Designing an antibody Fv against cytochrome b-c1 complex subunit 7

The target is cytochrome b-c1 complex subunit 7 from Tetranychidae: MRLFRTLLYKVTAEDTSKATLGRLMFKLNEYCKFGLYHDDVYPDEEHEAVTREAVRRLPSEIYHARNFRHIQAMQLDIQKEYLPENQWTSYEDDLKNGRYLQPYIKEVTAELKEREDWEKNHMK

The starting antibody, numbered sequentially along each chain, is: VH: EVQLVESGGGLVQPGGSLRLSCAASGFTFLIKSMTWVRQAPGKGLEWVSYIRNFGGSTYYADSVKGRFTISRDNSKNTLYLQMNSLRAEDTAVYYCARSKAWSPSSRISVWGQGTLVTVSS VL: DIQMTQSPSSLSASVGDRVTITCQASQDIGGSLNWYQQKPGKAPKLLIYDADTLRTGVPSRFSGSGSGTDFTFTISSLQPEDIATYYCQQSGIFEWTFGQGTKVEIK

Here is the predicted structure of the unmutated complex.
């Protein structure tokens, strides 16, 4: 138990796919039991405005699917139940499809950095 | 704008009960884990309790275990702390906070302004 | 329980000085250490997480280092707005525990 926690603390958010440890941590996080992806829960904890804008930029189909997953998780939470096990998010599916916000987070972050750099240059 | 607003603090006698509330806004409450931290007047910070996102697992400091209950109503974007069998040493400002555990970067990221609980005869 | 011993308990320094605060854990916590700033009458504010990662928007004069049991928080050039109490906090194991705090003042 303590070893897993120590290894988890040293794992960066950049890559959750370190073979053995990543799969174990995925099982412990439980969001898969609600049918959720990583970015439904942990998109970017550092800058709420960036996350909000990234969500706004999502293609309509992806945006509505995200909303459905959140609504479903809310209903399961109220009932104090999990999905049937055959409906849980798989580790492989989460790795492949669960980081759907990251391209948009990168895009928004880059735009904010450009604006900040421009403002600094005009202060001289 | 992310906001956490605590309420329900006040003066209570030893052995009494209080229920603290925390109204959350500006973020998707369901998907965020939450924490209570307290600070006795003139003293340092003390972690009190944690509740995982989706109304999951709860954790308590030994000093409050069995007396305090953390809960959340995700449909109302509200965090609660039920405090029973209050003691003088529970006198503190209680902060509601958004937090994260079970990850490489566990931390307490957003804090409310706090609500004062005074336990006195 | 993991005890966090923070030192010094208070310090006074001049504007522009380098300020160093240390935090020692009673057990190995890897890099699971956070630093918070609390100004008088205000809620705490997260500055550094995971021992050395600066939160977005925090000035670069703040830094952290260390792993295992010994951690350091540094303000490279103290500014007037840095007057506050600073807390370390381990986030490795529940119960999460804080250091006792370091009050930083301007001479």
């Amino acid at each position: 138990m303590r070893l897993f926690r120590t290894l988890l603390y040293k794992v960066t958010a950049e890559d959750t796919s370190k073979a053995t440890l990543g799969r174990l941590m995925f099982k412990l996080n439980e969001y898969c039991k609600f049918g959720l992806y990583h970015d439904d829960v942990y998109p970017d904890e550092e800058h709420e405005a960036v996350t909000r804008e990234a969500v706004r930029r999502l293609p309509s189909e992806i945006y509505h699917a995200r909303n459905f997953r959140h609504i479903q998780a809310m209903q399961l939470d109220i009932q104090k139940e999990y999905l049937p096990e055959n409906q849980w998010t798989s580790y492989e599916d989460d790795l492949k499809n669960g980081r759907y916000l990251q391209p948009y987070i990168k895009e928004v972050t880059a735009e904010l950095k450009e604006r900040e750099d421009w403002e600094k240059n005009h202060m001289k | 704008e992310v906001q956490l607003v605590e309420s329900g603090g006040g003066l209570v006698q030893p052995g009494g009960s209080l229920r603290l509330s925390c109204a959350a806004s500006g973020f998707t409450f369901l998907i965020k884990s939450m924490t209570w931290v307290r600070q006795a007047p003139g003293k340092g910070l003390e972690w009190v309790s944690y509740i995982r996102n989706f109304g999951g697992s709860t954790y308590y400091a030994d000093s409050v275990k069995g007396r305090f209950t953390i809960s959340r109503d995700n449909s109302k974007n509200t965090l609660y702390l039920q405090m029973n069998s209050l003691r003088a040493e529970d006198t503190a400002v209680y902060y509601c906070a958004r937090s994260k555990a079970w990850s490489p970067s566990s931390r307490i990221s957003v804090w409310g302004q706090g609500t004062l609980v005074t336990v006195s005869s | 329980d993991i005890q966090m011993t923070q030192s010094p308990s208070s310090l006074s320094a001049s504007v522009g000085d380098r300020v160093t605060i240390t935090c020692q854990a009673s057990q190995d916590i890897g890099g699971s250490l956070n630093w918070y700033q609390q100004k008088p009458g205000k809620a705490p504010k997260l500055l550094i997480y995971d021992a050395d990662t600066l939160r977005t928007g925090v000035p670069s004069r703040f830094s952290g280092s260390g792993s295992g049991t010994d951690f350091t928080f540094t303000i490279s050039s103290l500014q007037p707005e840095d007057i506050a109490t600073y807390y370390c906090q381990q986030s490795g194991i529940f119960e999460w525990t804080f250091g006792q705090g370091t009050k930083v003042e301007i001479k």

Every structure and every effect on binding described here comes from computation, and none has been measured.

What does VH K100F, in CDR-H3, do to the starting design? Predicted affinity is about unchanged. Phenylalanine lies against target Y42 and E45, as lysine did, so this position seems to accept either a charged chain or a ring. The antibody also moves, and VH K32 loses its salt bridge to target E45. The starting design remains the parent, the best so far, from which each candidate is made and against which it is judged.

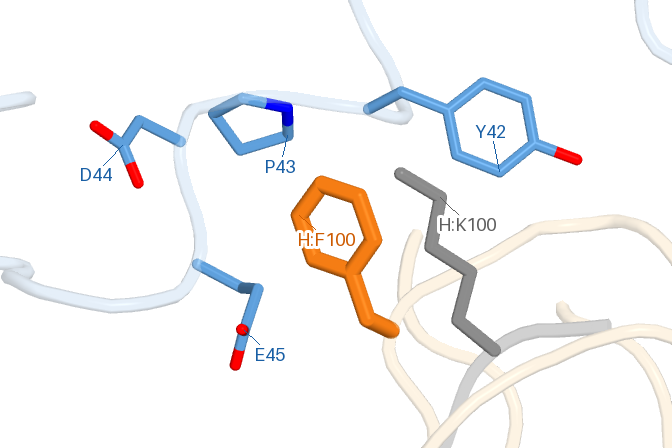
VH K100F near target Y42 and E45, with the old binder laid onto the new pose, the old side chain in gray, the new one in orange and target residues in blue. Dashes in these pictures mark polar contacts in a single prediction; only those that persist from model to model count as bonds in the text.

How does VH S103D, in the same loop, fare? The calculation is indifferent, and the parent stays. Serine only grazes target Y9, and aspartate finds no lasting partner in the altered pose, so the new charge apparently has nothing to work with.

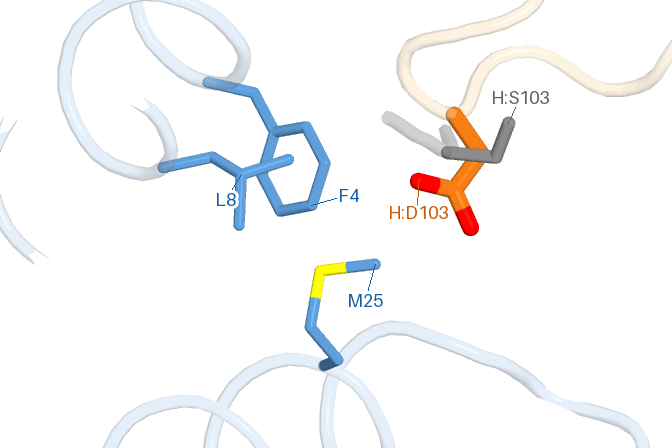
VH S103D with target F4, L8 and M25.

What happens when VH I31F in CDR-H1, VH K100F and VL G30S in CDR-L1 come together? The candidate is expected to enhance affinity greatly and becomes the parent. VH F31 keeps isoleucine's contacts with target V41 and H70 and also reaches L36, plausibly because a broad ring covers more of this largely nonpolar patch. VH F100 still meets target Y42 and E45, while VL position 30 goes from brushing target K10 to having no steady contact.

As the antibody resettles, VH R52 hydrogen-bonds to the backbone of target L28, VH N53 hydrogen-bonds to target Y42, and VH F54 trades target A73 for Y31. VH I31F is a tempting explanation, since VH K100F alone was neutral, but no candidate tests it by itself.

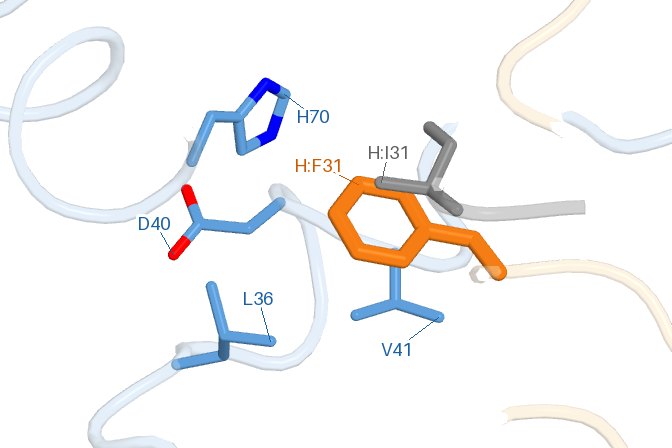
VH I31F with target L36, D40, V41 and H70.

What comes of combining VH F31Y, VH N53L in CDR-H2 and VL R55D in CDR-L2? The calculation disfavors the set, and it is dropped. Tyrosine preserves the ring contacts and adds a hydrogen bond to target H70. Leucine, however, cannot make asparagine's hydrogen bond to target Y42, and aspartate replaces a salt bridge to target E46 with a like charge. The pose changes too, separating VH F54 from target V41 and VH F100 from Y42. The lost polar pairings may explain the result, though their shares are unknown.

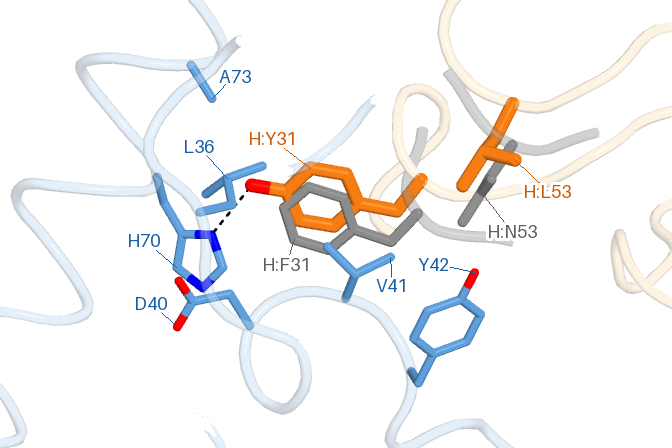
VH F31Y and N53L with target L36, V41, Y42 and H70.

How do two methionines compare, VH F54M in CDR-H2 and VH F100M? They are expected to reduce affinity and are not kept. VH F54 nestles among target Y31, F34, L36 and V41, whereas methionine retains only F34. VH M100 keeps target Y42 but loses E45. In the adjusted pose VH R52 gains a salt bridge to target E30, while the links from VH N53 to target Y42 and from VL R55 to target E46 disappear.

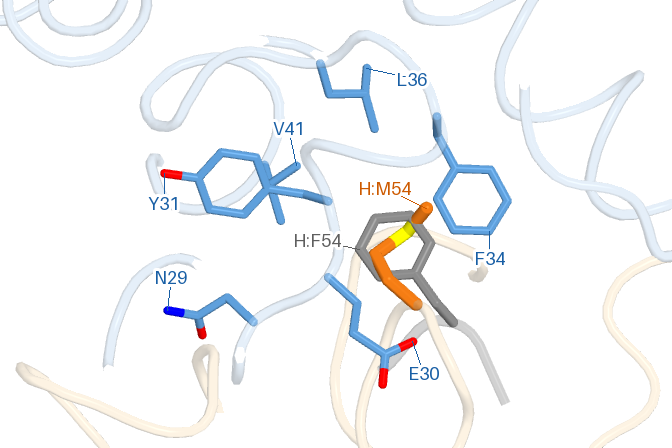
VH F54M with target Y31, F34, L36 and V41.

What about VH F54R? It is strongly disfavored by the calculation and is discarded. No reliable pose emerges, so its contacts cannot be read. A reasonable inference is that a charged side chain suits the hydrophobic cluster around target F34 poorly.

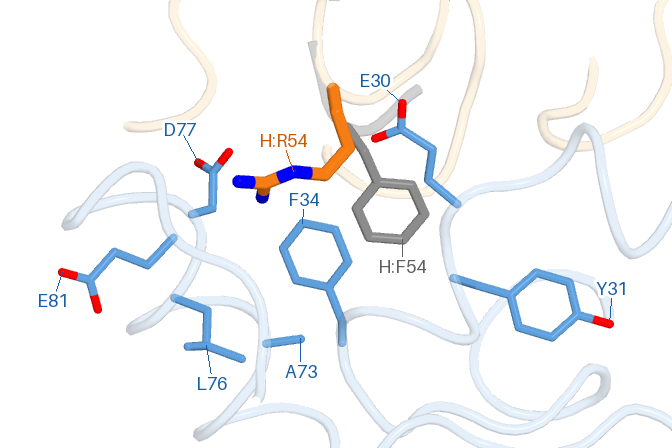
VH F54R near target Y31, F34 and D77, with the variant laid onto the earlier design's pose.

And VH F54M alone? This is expected to reduce affinity, so the parent stands. Methionine leaves the cluster and rests against target D77, and the displaced antibody loses both the salt bridge from VH K32 to target E45 and the hydrogen bond from VH R52 to target L28. A flexible nonpolar chain seems a poor substitute for a flat ring here.

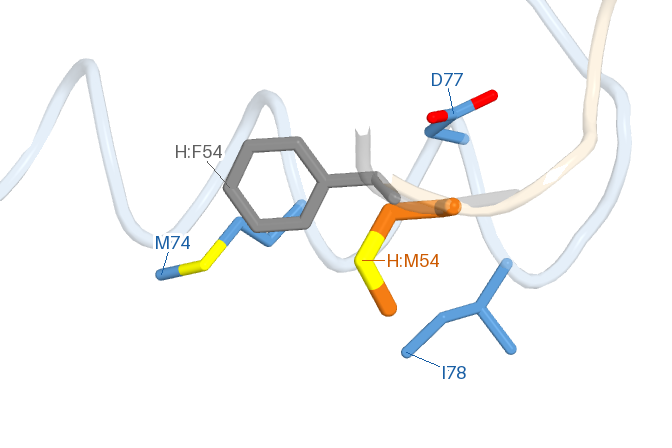
VH F54M near target M74, D77 and I78, with the old binder laid onto the new pose.

Where does VH F54I lead? The calculation disfavors it, and it is set aside. Isoleucine holds target Y31 and F34 but loses L36 and V41, although a change in pose lets VH F31 touch target D40. Together, these replacements suggest that position 54 needs phenylalanine's reach and shape as well as its hydrophobicity.

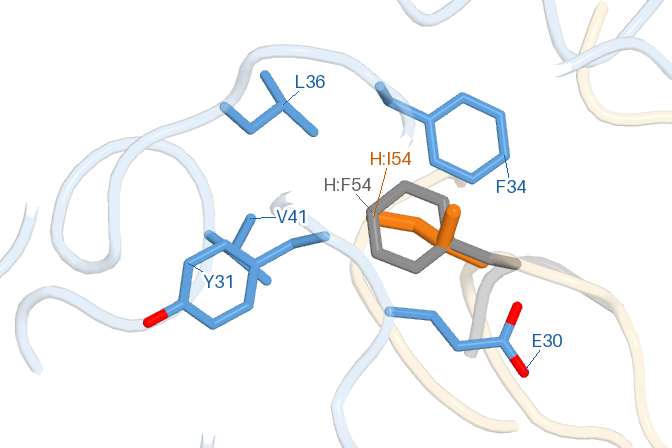
VH F54I with target Y31, F34, L36 and V41.

What is the effect of VH L30K in CDR-H1, VH S103V and VL I93Q in CDR-L3? The trio is expected to reduce affinity sharply, yields no dependable pose and is dropped. In the parent, VH L30 leans on target M74 and D77, VL I93 rests against target R5 and T6, and VH S103 skims target M25. Making two nonpolar contact residues polar could be the cause, but no single substitution can be blamed.

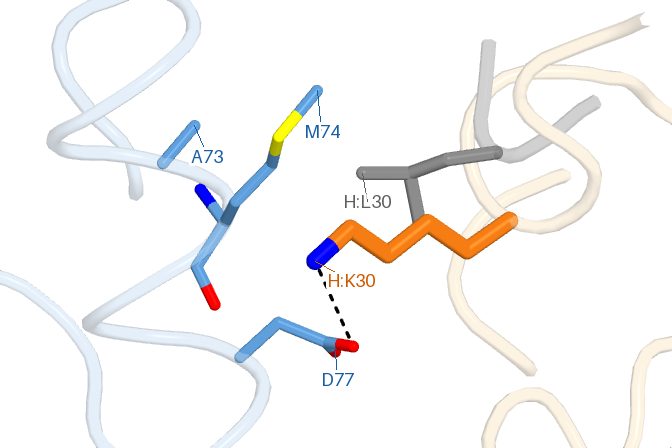
VH L30K with target A73, M74 and D77.

What follows from VH R52Q, in CDR-H2? Predicted affinity stays about level, and the parent is retained. Arginine's hydrogen bond to the backbone of target L28 gives way to a faint contact as the pose adjusts. That bond appears dispensable.

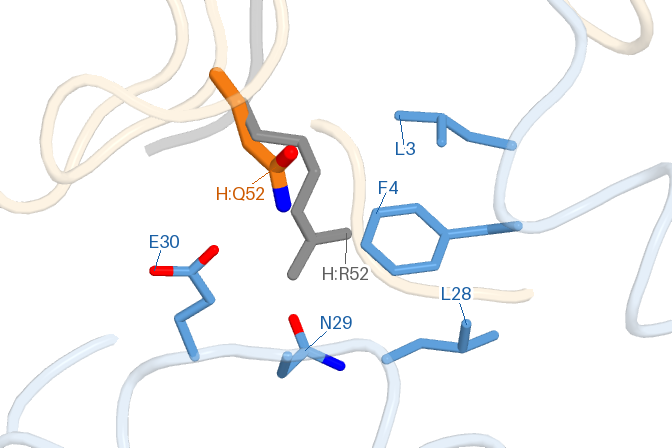
VH R52Q with target L28, N29 and E30.

How does the pair VH G55R in CDR-H2 and VH W102Y in CDR-H3 perform? It is favored by the calculation and becomes the parent. Glycine had no steady contact, while arginine stretches along target E30, K80, E81 and Y82, forms a salt bridge with D77 and hydrogen-bonds to the backbone of E81. A long, positive side chain is a natural match for these acidic neighbors.

Tyrosine, smaller than the tryptophan that just brushed target N29, fits against N29, H38 and Y42. Elsewhere, VL I93 loses touch with target R5. Both substitutions add contacts, so the credit cannot be divided.

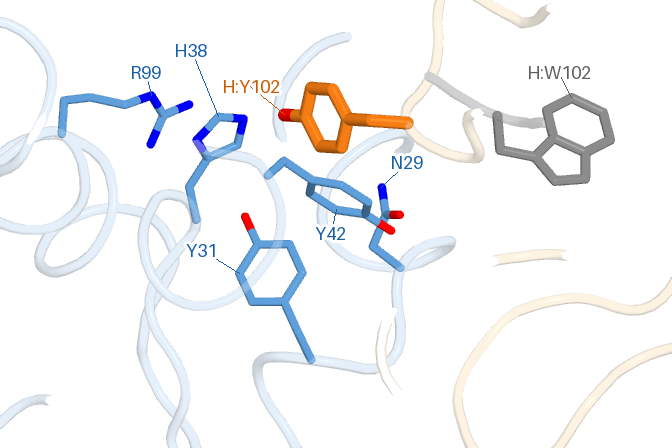
VH W102Y with target N29, H38 and Y42, with the old binder laid onto the new pose.

What do VH N53R and VH Y102V do together? They are expected to reduce affinity and are not carried forward. Arginine keeps the hydrogen bond to target Y42, adds one to N29 and lies against V41 and Y42. Valine, though, loses target H38 and scarcely reaches N29 and Y42. The missing ring may outweigh the added contacts, or arginine may carry a cost of its own.

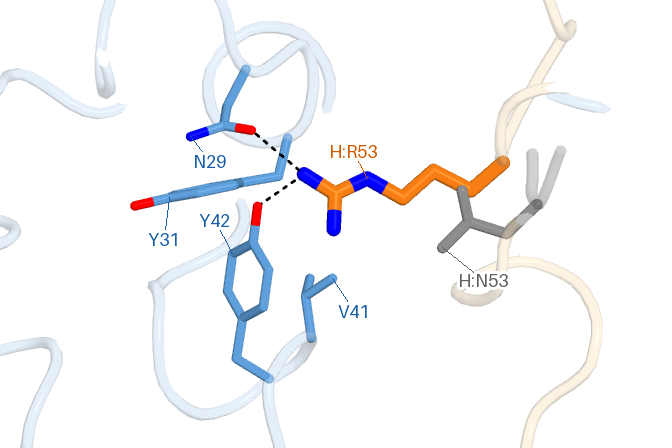
VH N53R with target N29, Y31, V41 and Y42.

How does VH F54I behave alongside VL R55K? The calculation disfavors the pair, leaving the parent in place. Isoleucine again holds only target Y31 and F34, giving up E30, L36 and V41, even as the rearranged pose brings VH R55 to target F34 and the backbone of L76. At VL position 55, arginine and lysine both make only marginal contact with target E46. The earlier result for VH F54I alone points to it as the likelier cause.

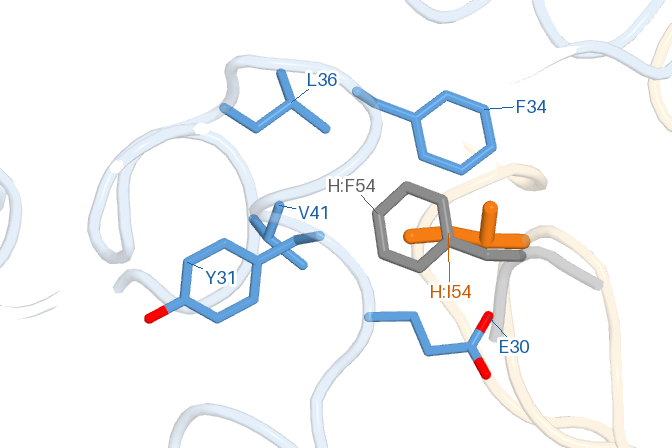
VH F54I with target E30, Y31, F34, L36 and V41.

What results from VH F31L, R55P and Y102W? A large drop in affinity is predicted, with no trustworthy pose, and the candidate is discarded. It alters three residues that, in the parent, engage the target around V41, E81 and H38 respectively. Proline also removes a positive charge and may distort CDR-H2, but the effects cannot be separated.

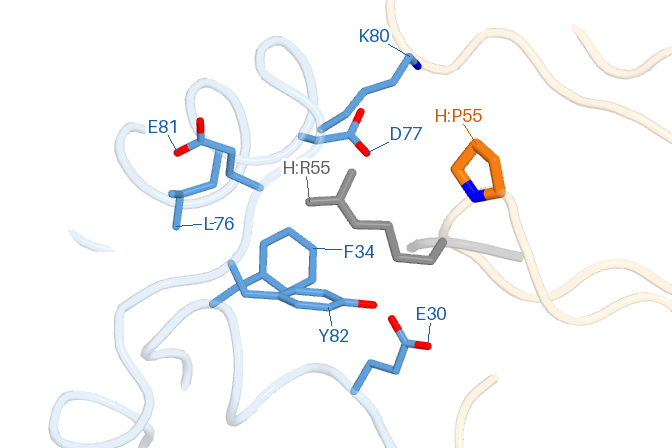
VH R55P near target E30, D77, E81 and Y82, with the variant laid onto the earlier design's pose.

And VH F31L by itself? It is expected to reduce affinity and is not kept. Leucine touches target H70 but loses L36 and V41, which supports the idea that a ring is needed to span this patch.

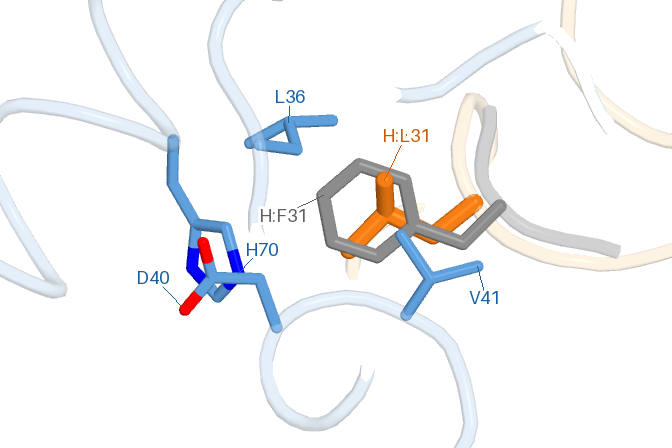
VH F31L with target L36, D40, V41 and H70.

What of VH F31Y, R55A and F100E combined? The calculation finds little difference, so the parent stays. Tyrosine retains the ring contacts, adds target D40 and hydrogen-bonds to H70. Alanine gives up arginine's network, making instead a backbone hydrogen bond to target E30, and glutamate loses target E45 and only grazes E46. With the pose altered, VL Y49 loses target E46 and VL T56 its hydrogen bond to H47. The contacts do not readily explain so even a result. Tyrosine may offset the losses, or VH R55 may matter less than it appears to.

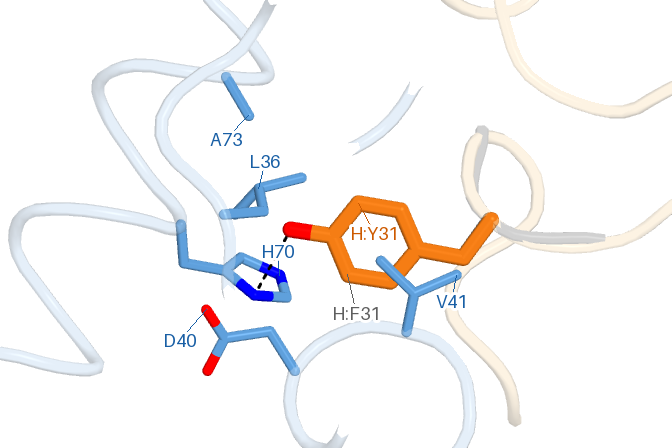
VH F31Y with target L36, D40, V41 and H70.

What does VH S103Y do? It is expected to enhance affinity and becomes the parent. Serine hardly reaches target M25, whereas tyrosine settles against it. A large ring probably bridges the gap to this nonpolar helix residue, which the short aspartate tried earlier did not.

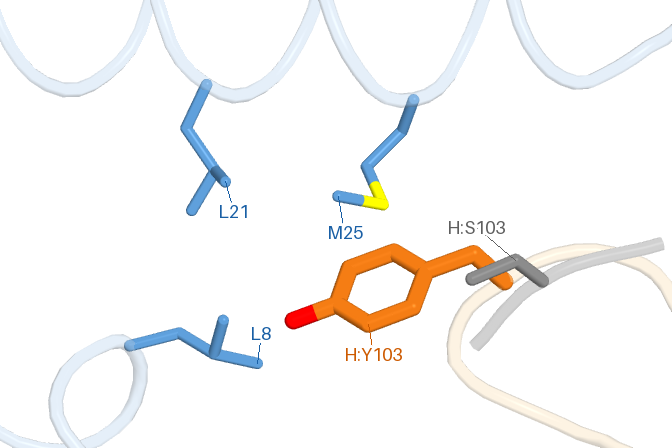
VH S103Y with target L8, L21 and M25.

That candidate is the best overall, with a confidently modelled interface and a predicted affinity far above the start. It carries VH I31F, G55R, K100F, W102Y and S103Y, plus VL G30S.

Its sequence is: VH: EVQLVESGGGLVQPGGSLRLSCAASGFTFLFKSMTWVRQAPGKGLEWVSYIRNFRGSTYYADSVKGRFTISRDNSKNTLYLQMNSLRAEDTAVYYCARSFAYYPSSRISVWGQGTLVTVSS VL: DIQMTQSPSSLSASVGDRVTITCQASQDISGSLNWYQQKPGKAPKLLIYDADTLRTGVPSRFSGSGSGTDFTFTISSLQPEDIATYYCQQSGIFEWTFGQGTKVEIK

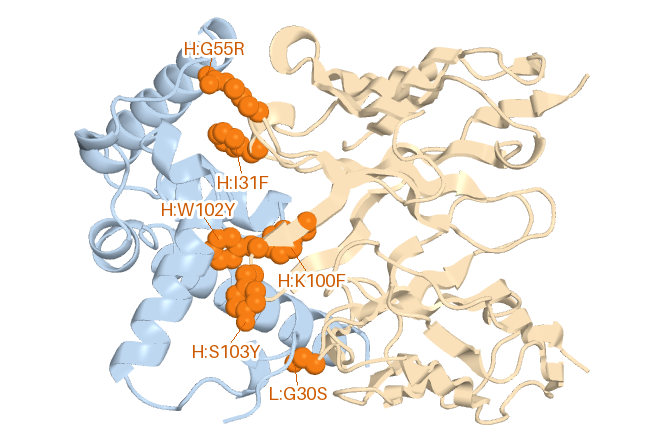
The whole final complex, with the target in pale blue, the binder in pale orange and side chains that differ from the start as orange spheres.

What, then, does this target want? The predictions favor aromatic rings on its nonpolar surfaces: VH F54 against target Y31, F34, L36 and V41, VH F31 against target L36, V41 and H70, and VH Y103 against target M25. Tyrosine may also serve at VH position 31. VH Y102, beside target N29, H38 and Y42, fits the pattern, though it never changes alone.

Around these rings, the favored design keeps VH L30 against target M74 and a hydrogen bond from VH N53 to target Y42. It meets the acidic target residues E45, E46 and E48 with positive charges from VH K32, R98 and R107 and VL R55. VH R55 lies along target K80 to Y82, with uncertain benefit, while VH positions 52 and 100 appear tolerant.

The predictions argue most clearly against aliphatic or charged replacements for VH F54 and against leucine at VH position 31. On the weaker evidence of combined substitutions, they also discourage proline at VH 55, valine at VH 102, a negative charge facing target E46, and polar replacements for VH L30 and VL I93.